Trials of a designed minibinder against a DUF5655 domain-containing protein

The target was a DUF5655 domain-containing protein from Eubacteriales, and the sequence below may cover one domain of it.

Target sequence: MDETQTLALLAFFDGRPEEAALARALLGGILLALPETQVQVQKTQITLKHRHVFAALSLPRRSRDRKDHKLTLTLGLAHRLDSPRVDIATEPYPGRWTHHLLVSTPEDLDGQLLAWLQEAYAFAQSKR

The starting design was a 64-residue minibinder with three helices.

Starting binder sequence: MTIREAAIAAFRRVKANRGDRTVEQVIREDGERFVDENEGYSIDEVDEGAEILKQLILEVLGDQ

This is the structural model for those sequences.
């Protein structure tokens, strides 16, 4: 990530240094594995884009998860994941499953989560 | 513009550009287009709008 993106990330997480550190670690690992990813800090989320948005980081909706300094990782796949790691899964239209996962530590970006992110990345690239 | 307003605008385009597509094809193809065209909204907002668009398609076009 360049300096402007890093400053935007820190501003996004103003007053939340644990979440900022977690997001930087996660984005670092994702960019290492998927170096063509475009990171954009928006008002309420940080998007990961490869032609299209394939994942996003955001603050969790539930107060308990925010108090635990977790982040929500959201990713879109052509199929539903059958895993206890998935907090919420929805199908807004046939052929797209949006998954929300809670992430607590940099080590949560393991081989399984990277494989899911790589699949989401390929799914986004395959769109028109 | 709200995501609901964006979904309604998308539905107007669907009606104008349906062609020979089945309702199932319209739901799938225009749902994908809606999500891709509205990446400035949060993912949760876009998913809500895609659901609204799907329901409009089913309600108005699904009976025809």
């Amino acid at each position: 990530m360049d300096e402007t993106q890093t400053l935007a990330l820190l501003a996004f997480f103003d007053g939340r240094p644990e979440e900022a550190a977690l997001a930087r670690a996660l984005l670092g690992g994702i960019l290492l594995a998927l170096p063509e990813t475009q990171v954009q800090v928006q008002k309420t989320q940080i998007t990961l884009k490869h032609r299209h948005v394939f994942a996003a980081l955001s603050l969790p909706r539930r107060s308990r998860d925010r108090k635990d300094h977790k982040l929500t990782l959201t990713l879109g796949l052509a199929h539903r994941l059958d895993s206890p790691r998935v907090d919420i899964a929805t199908e807004p239209y046939p052929g797209r499953w949006t998954h929300h996962l809670l992430v607590s530590t940099p080590e949560d970006l393991d081989g399984q989560l990277l494989a899911w992110l790589q699949e989401a990345y390929a799914f986004a690239q395959s769109k028109r | 513009m709200t995501i609901r307003e964006a979904a309604i605008a998308a539905f107007r385009r669907v009606k104008a550009n349906r062609g020979d597509r089945t309702v199932e094809q319209v739901i799938r193809e225009d749902g994908e287009r809606f999500v891709d065209e509205n990446e400035g909204y949060s993912i949760d907002e876009v998913d809500e709008g895609a659901e609204i668009l799907k329901q409009l398609i089913l309600e108005v076009l699904g009976d025809q």

Every structure and every binding outcome described here was computed, not measured, so whether any of these designs binds is unknown. The starting design had no dependable predicted placement on the target, and its contacts could not be read. Each trial changed one or two binder residues in the best design so far. A replacement was carried forward only if the new version was predicted to be better.

1. Trial 1 combined Y41→P, in the loop before helix 3, with D47→H, on helix 3. The pair was predicted to be damaging, and the best design so far stayed as it was. Neither version gave a placement clear enough to show contacts. The pair removed an aromatic ring and an acidic group together, so the loss cannot be assigned to either replacement.

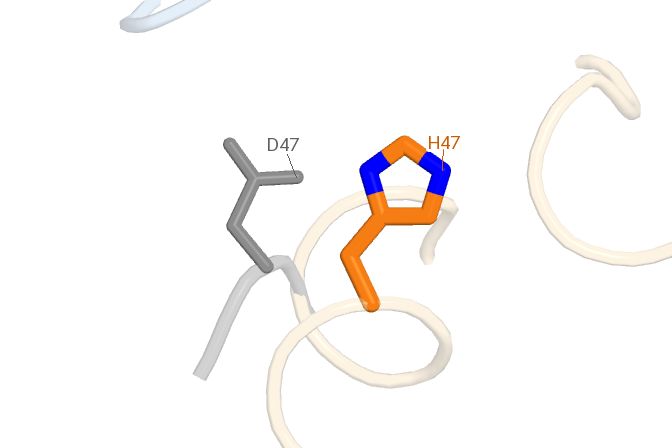
Close-up of D47→H, with the old side chain in gray, the new one in orange and the target's residues in blue; the old binder is laid onto the new pose, and no target residue is close enough to be drawn. Throughout, dashed lines are the polar contacts of just the one model drawn; a bond that most other predictions lack is treated as absent in the text.

2. Trial 2 made the replacement E32→Y on helix 2. The variant underperformed the best design so far in silico and was not kept. No contacts could be read before or after. Tyrosine exchanged a negative charge for a bulky, neutral aromatic ring, and the lost charge may have mattered.

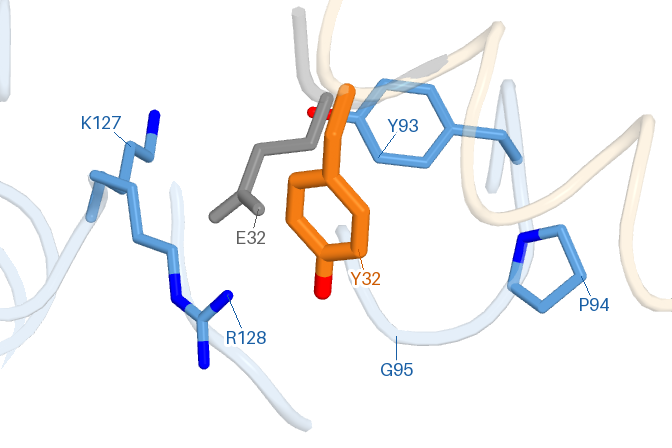
Close-up of E32→Y, with target residues Y93, P94, G95, K127 and R128 drawn.

3. Trial 3 paired E32→V, on helix 2, with I43→V, at the start of helix 3. Together they were predicted to weaken binding, so neither was carried forward. With no trustworthy pose, the contacts offered no explanation. One replacement removed a charge and the other trimmed a greasy side chain, and the trial does not separate their effects.

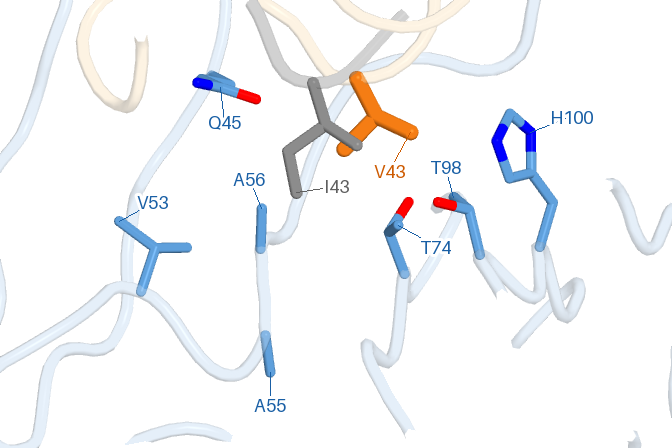
Close-up of I43→V, with target residues Q45, V53, A55, A56, T74, T98 and H100 drawn.

4. Trial 4 tested I43→N alone. It was predicted to be damaging, and I43 was retained. The placement remained unclear with either residue. Asparagine is polar where isoleucine is greasy, which suggests, without proving it, that this position preferred a hydrophobic side chain.

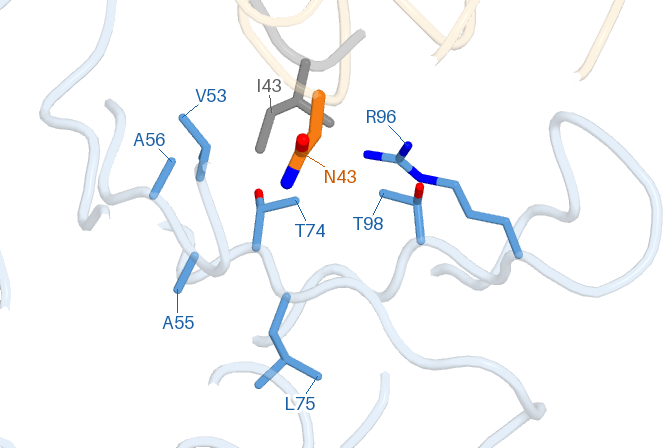
Close-up of I43→N, with target residues V53, A55, A56, T74, L75, R96 and T98 drawn.

5. Trial 5 placed asparagine at another position, E39→N, in the loop between helices 2 and 3. Predicted binding was weaker than for the best design so far, which therefore kept E39. Contacts were unreadable in both versions. Asparagine is still polar but has no charge, so the loss of the acid is a plausible cause.

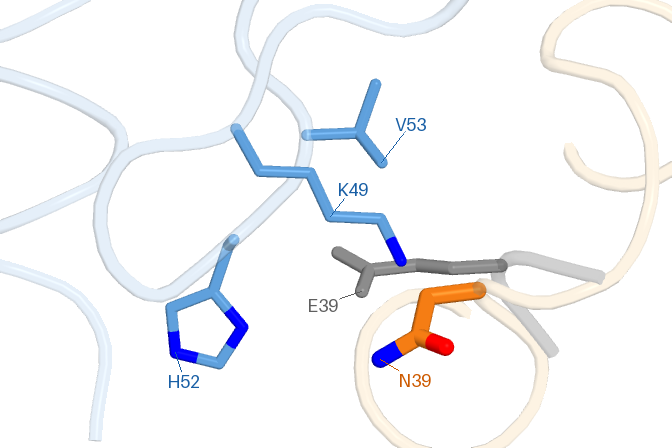
Close-up of E39→N, with target residues K49, H52 and V53 drawn.

6. Trial 6 enlarged a small side chain on helix 3 through A50→Q. The larger residue underperformed in silico and was dropped. Neither pose was reliable enough to show what residue 50 met on the target. The added bulk and polarity may have suited the position poorly.

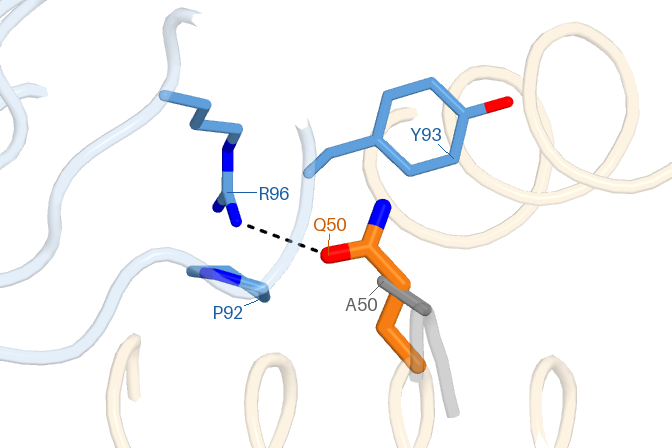
Close-up of A50→Q, with target residues P92, Y93 and R96 drawn.

7. Trial 7 reversed a charge on helix 2 with R33→E. This, too, was predicted to be damaging, and R33 stayed. No contact could be read for the arginine or for the glutamate, so the reason remains open.

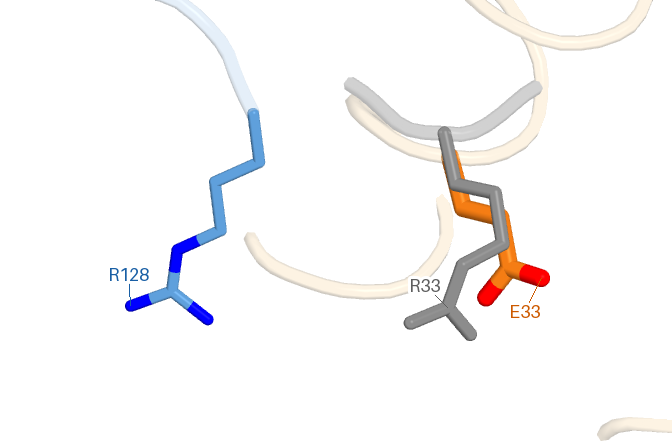
Close-up of R33→E, with target residue R128 drawn.

8. Trial 8 joined E39→Y, in the loop, to D47→V, on helix 3. The double variant was predicted to bind less well than the best design so far, and both replacements were discarded. No dependable contacts were available. Both removed an acidic group, which may have contributed, but the two effects cannot be told apart.

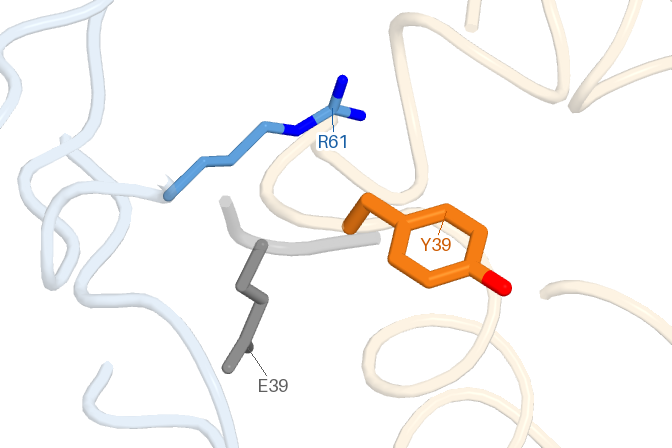
Close-up of E39→Y, with the old binder laid onto the new pose and target residue R61 drawn.

9. Trial 9 made the replacement G40→E in the loop between helices 2 and 3. It was predicted to be advantageous, and E40 was carried forward into a new best design. Glycine had shown no readable contact, whereas E40 lightly brushed the target's Q42. So slight a contact hardly explains the gain by itself. Glycine's unusual backbone flexibility was also lost, which may have helped to settle the loop.

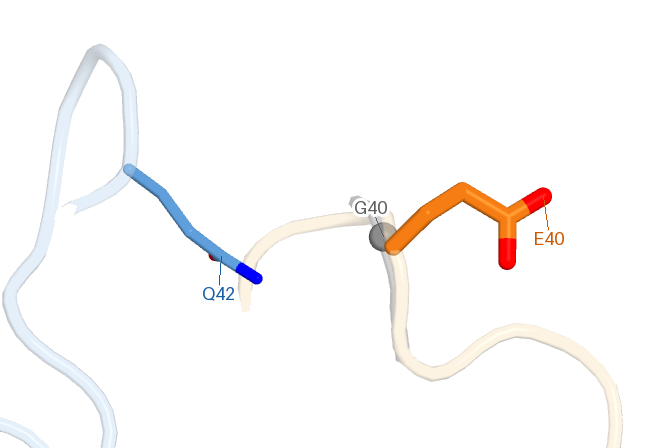
Close-up of G40→E, with target residue Q42 drawn.

10. Trial 10 reversed a charge on helix 3 with E51→R. The variant was predicted to weaken binding, and E51 was kept. In the best design so far, E51 made only marginal contact with the target's E91 and P92. The arginine version had no dependable placement. Arginine might have been expected to suit E91 better, so these contacts do not explain the result.

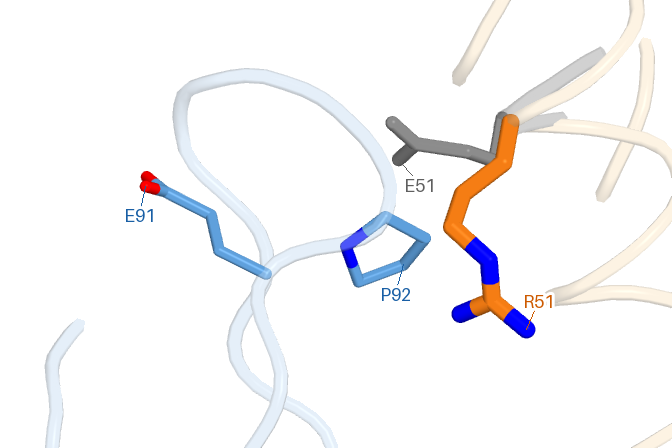
Close-up of E51→R, with target residues E91 and P92 drawn.

11. Trial 11 kept the charge but lengthened the side chain on helix 2, with D36→E. It underperformed in silico, and D36 remained. The aspartate had rested against the target's H52 and formed a salt bridge with its K127; no reliable contacts could be read for the glutamate. Since the charge was unchanged, the extra length is the likelier cause.

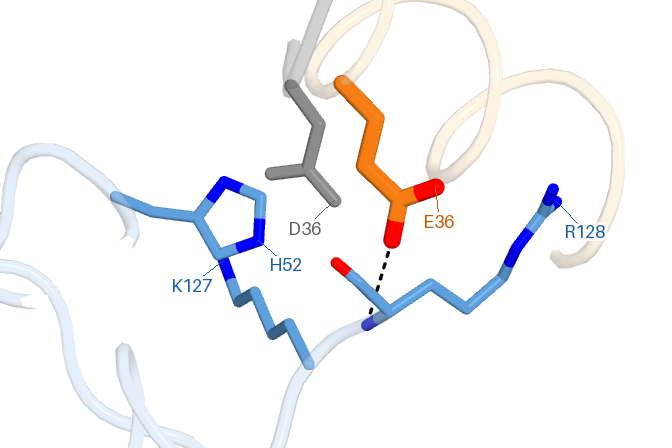
Close-up of D36→E, with target residues H52, K127 and R128 drawn.

12. Trial 12 shortened a greasy side chain on helix 2 through I27→V. The change was predicted to be damaging and was not adopted. I27 had lain against the target's P94, while the valine variant gave no trustworthy pose. Valine is also hydrophobic but smaller, so it may have covered the proline less well.

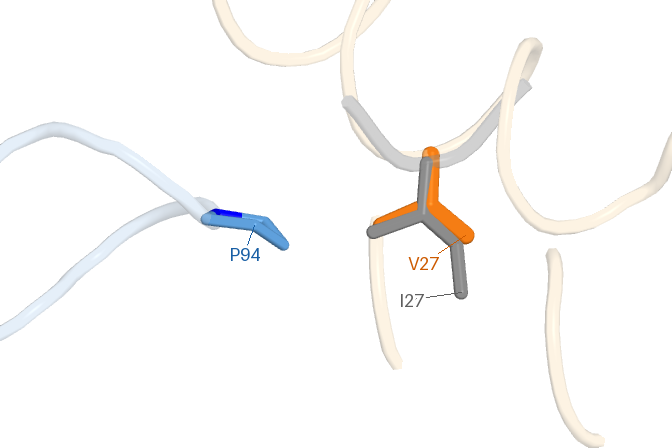
Close-up of I27→V, with target residue P94 drawn.

13. Trial 13 went the other way in size at another helix 2 position, with V35→I. Predicted binding fell, and V35 stayed in the best design so far. The valine had nestled against the target's Y93 and R96; with isoleucine, the placement became uncertain. Both residues are hydrophobic, so the added bulk may have been the difficulty.

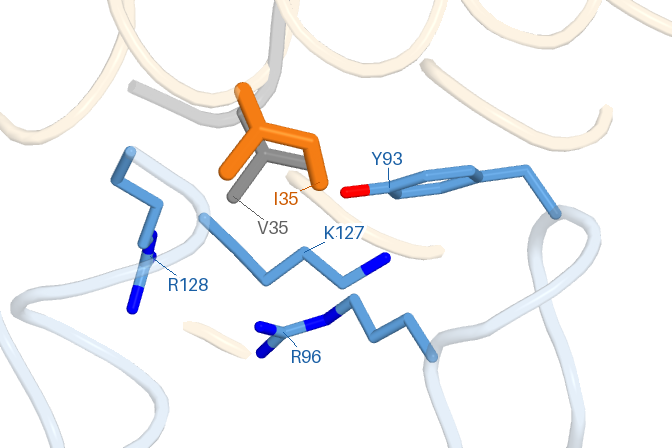
Close-up of V35→I, with target residues Y93, R96, K127 and R128 drawn.

14. Trial 14 tried a longer, more flexible side chain at the same position, V35→M. It also underperformed the best design so far in silico and was rejected. The contacts of V35 with Y93 and R96 were again the starting point, and again the variant had no dependable pose. Like isoleucine, methionine is larger than valine, which fits a preference for a compact side chain here.

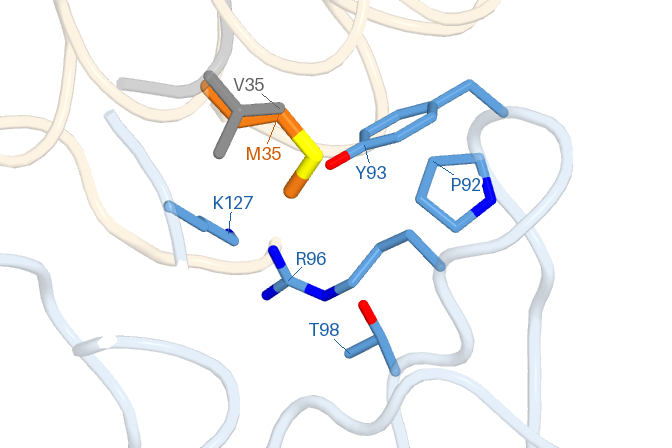
Close-up of V35→M, with target residues P92, Y93, R96, T98 and K127 drawn.

15. Trial 15 returned to the start of helix 3 with I43→T. The replacement was predicted to be damaging, and I43 was retained. The isoleucine side chain had sat among the target's V53, A55, A56 and T74, while its backbone hydrogen-bonded to Q45. No reliable contacts could be read for threonine, whose smaller, partly polar side chain probably suited these largely nonpolar neighbors less well.

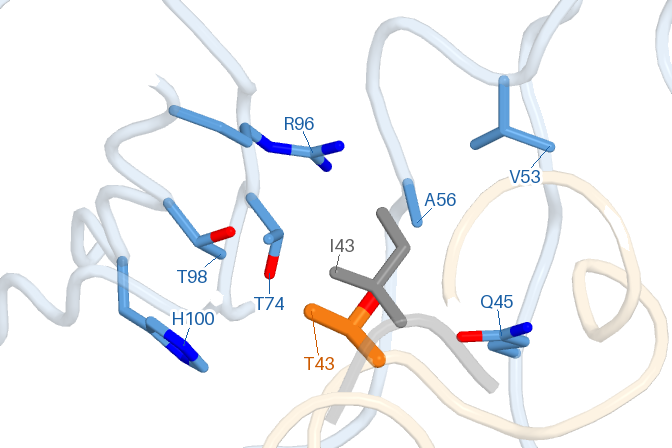
Close-up of I43→T, with target residues Q45, V53, A56, T74, R96, T98 and H100 drawn.

16. Trial 16 made the replacement A6→R on helix 1. It outperformed the best design so far in silico, and R6 was carried forward. Neither alanine nor arginine held a lasting contact with the target. Elsewhere, the binder's A50 now rested against the target's Y93. How residue 6 could have brought this about is not shown by the contacts.

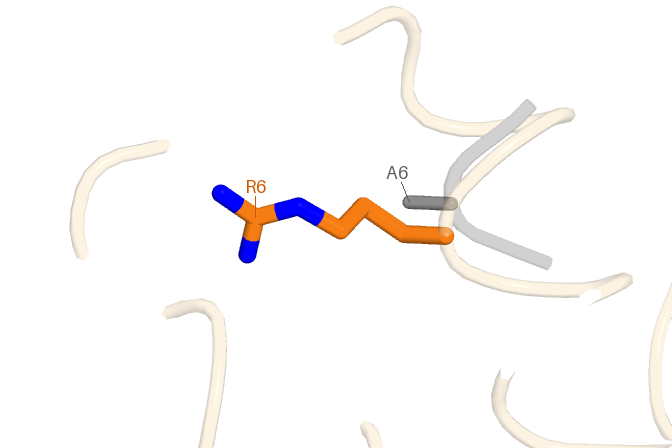
Close-up of A6→R, with no target residue close enough to be drawn.

17. Trial 17 combined T2→S, in the loop before helix 1, with E32→D, on helix 2. Together they were predicted to strengthen binding by a large margin, and both were carried forward. Residue 2 had no lasting target contact in either version. E32 had lain against the target's Y93 and K127; D32 formed a salt bridge with K127 and hydrogen-bonded to Y93 through both its backbone and its side chain. Nearby, the backbone of G31 gained a hydrogen bond to Y93, and D36 exchanged its salt bridge with K127 for one with R128 while gaining a hydrogen bond to H52. The shorter acid may have fitted better, but T2→S was never tested apart from it.

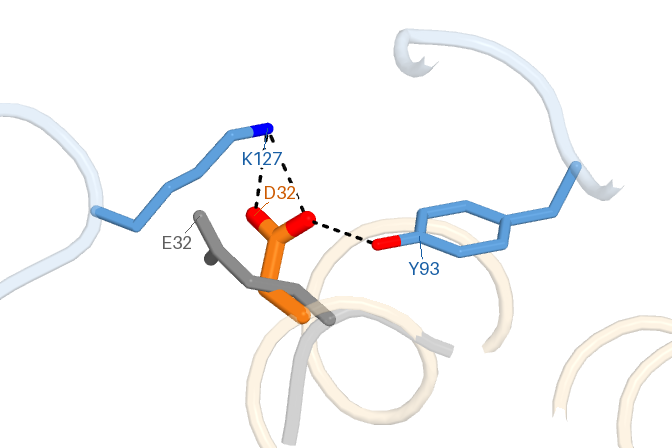
Close-up of E32→D, with target residues Y93 and K127 drawn.

18. Trial 18 tested E39→Y alone, in the loop after helix 2. It was predicted to be severely damaging, and E39 was kept. The glutamate side chain had formed a salt bridge with the target's K49 and hydrogen bonds to H52 and the backbone of V53, while its own backbone hydrogen-bonded to Q42. The tyrosine variant had no dependable placement. Tyrosine cannot replace the negative charge facing K49, a likely part of the loss.

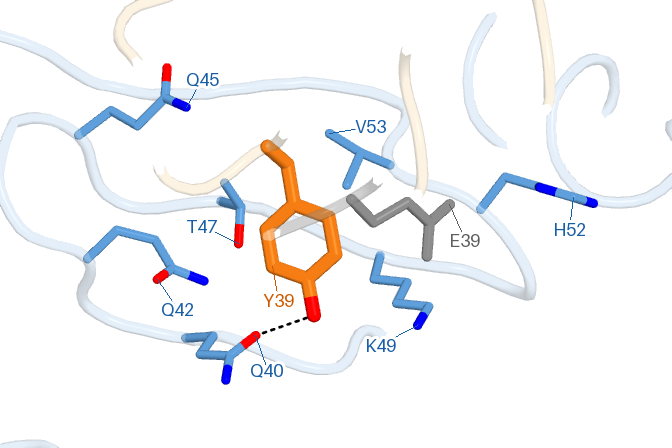
Close-up of E39→Y, with target residues Q40, Q42, Q45, T47, K49, H52 and V53 drawn.

19. Trial 19 reversed the charge on helix 3 with E51→K. The variant fell far below the best design so far in silico and was not adopted. E51 had touched only the target's P92, and no reliable contacts could be read for lysine. A contact with an uncharged proline does not explain so large a predicted loss.

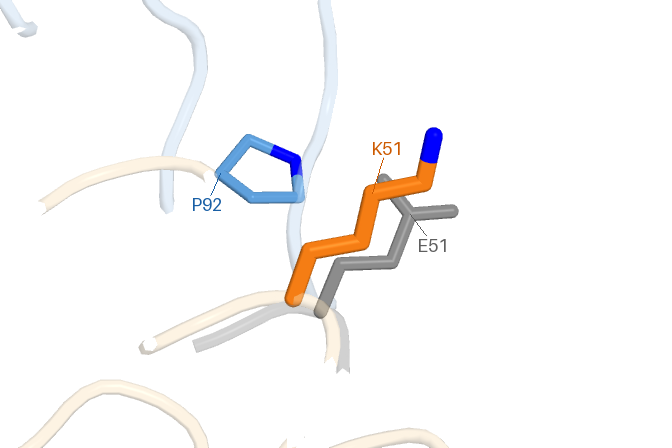
Close-up of E51→K, with the variant laid onto the earlier design's pose and target residue P92 drawn.

The overall best design was therefore the version from trial 17, carrying G40→E, A6→R, T2→S and E32→D. It was predicted to be far better than the starting design, with a confidently modelled interface.

Final binder sequence: MSIRERAIAAFRRVKANRGDRTVEQVIREDGDRFVDENEEYSIDEVDEGAEILKQLILEVLGDQ

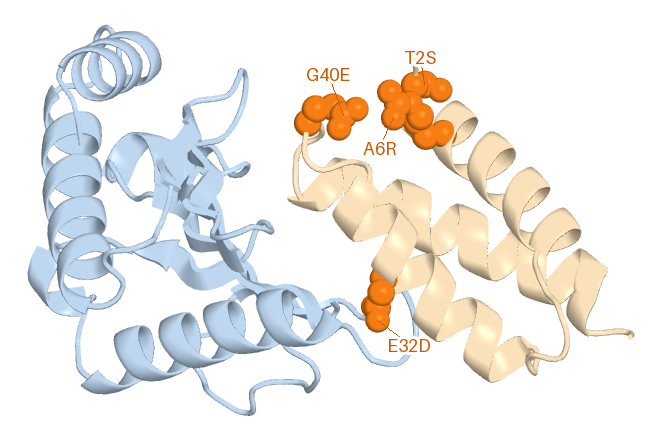
The whole final complex, with the target in pale blue, the binder in pale orange and the side chains that differ from the start shown as orange spheres.

What this target wants from a binder, as far as the predictions show, is an acidic and hydrophobic surface formed by helix 2, the following loop and helix 3. The acids face basic target residues: D32 meets K127, D36 meets R128, E39 meets K49, D44 meets R61 and D47 meets R96. The predictions favor keeping E39, where asparagine and tyrosine each did worse alone, and keeping aspartate at 36, where even glutamate did worse. At 32 they favor an acid, probably aspartate, although its gain came together with T2→S. Position 47 was changed only in pairs, so its importance rests mainly on its modelled contacts.

Between these charges, the predictions favor hydrophobic side chains of particular sizes: isoleucine at 27 against P94, valine at 35 against Y93 and R96, and isoleucine at 43 among V53, A55, A56 and T74. Small A50 beside Y93 also appears preferable to glutamine. The changes to avoid are larger residues at 35, a smaller one at 27, polar ones at 43, and a positive charge at 51, though the contacts do not explain that last preference. The gains with E40 and R6 are worth keeping, but their few direct contacts make them weak grounds for a general rule.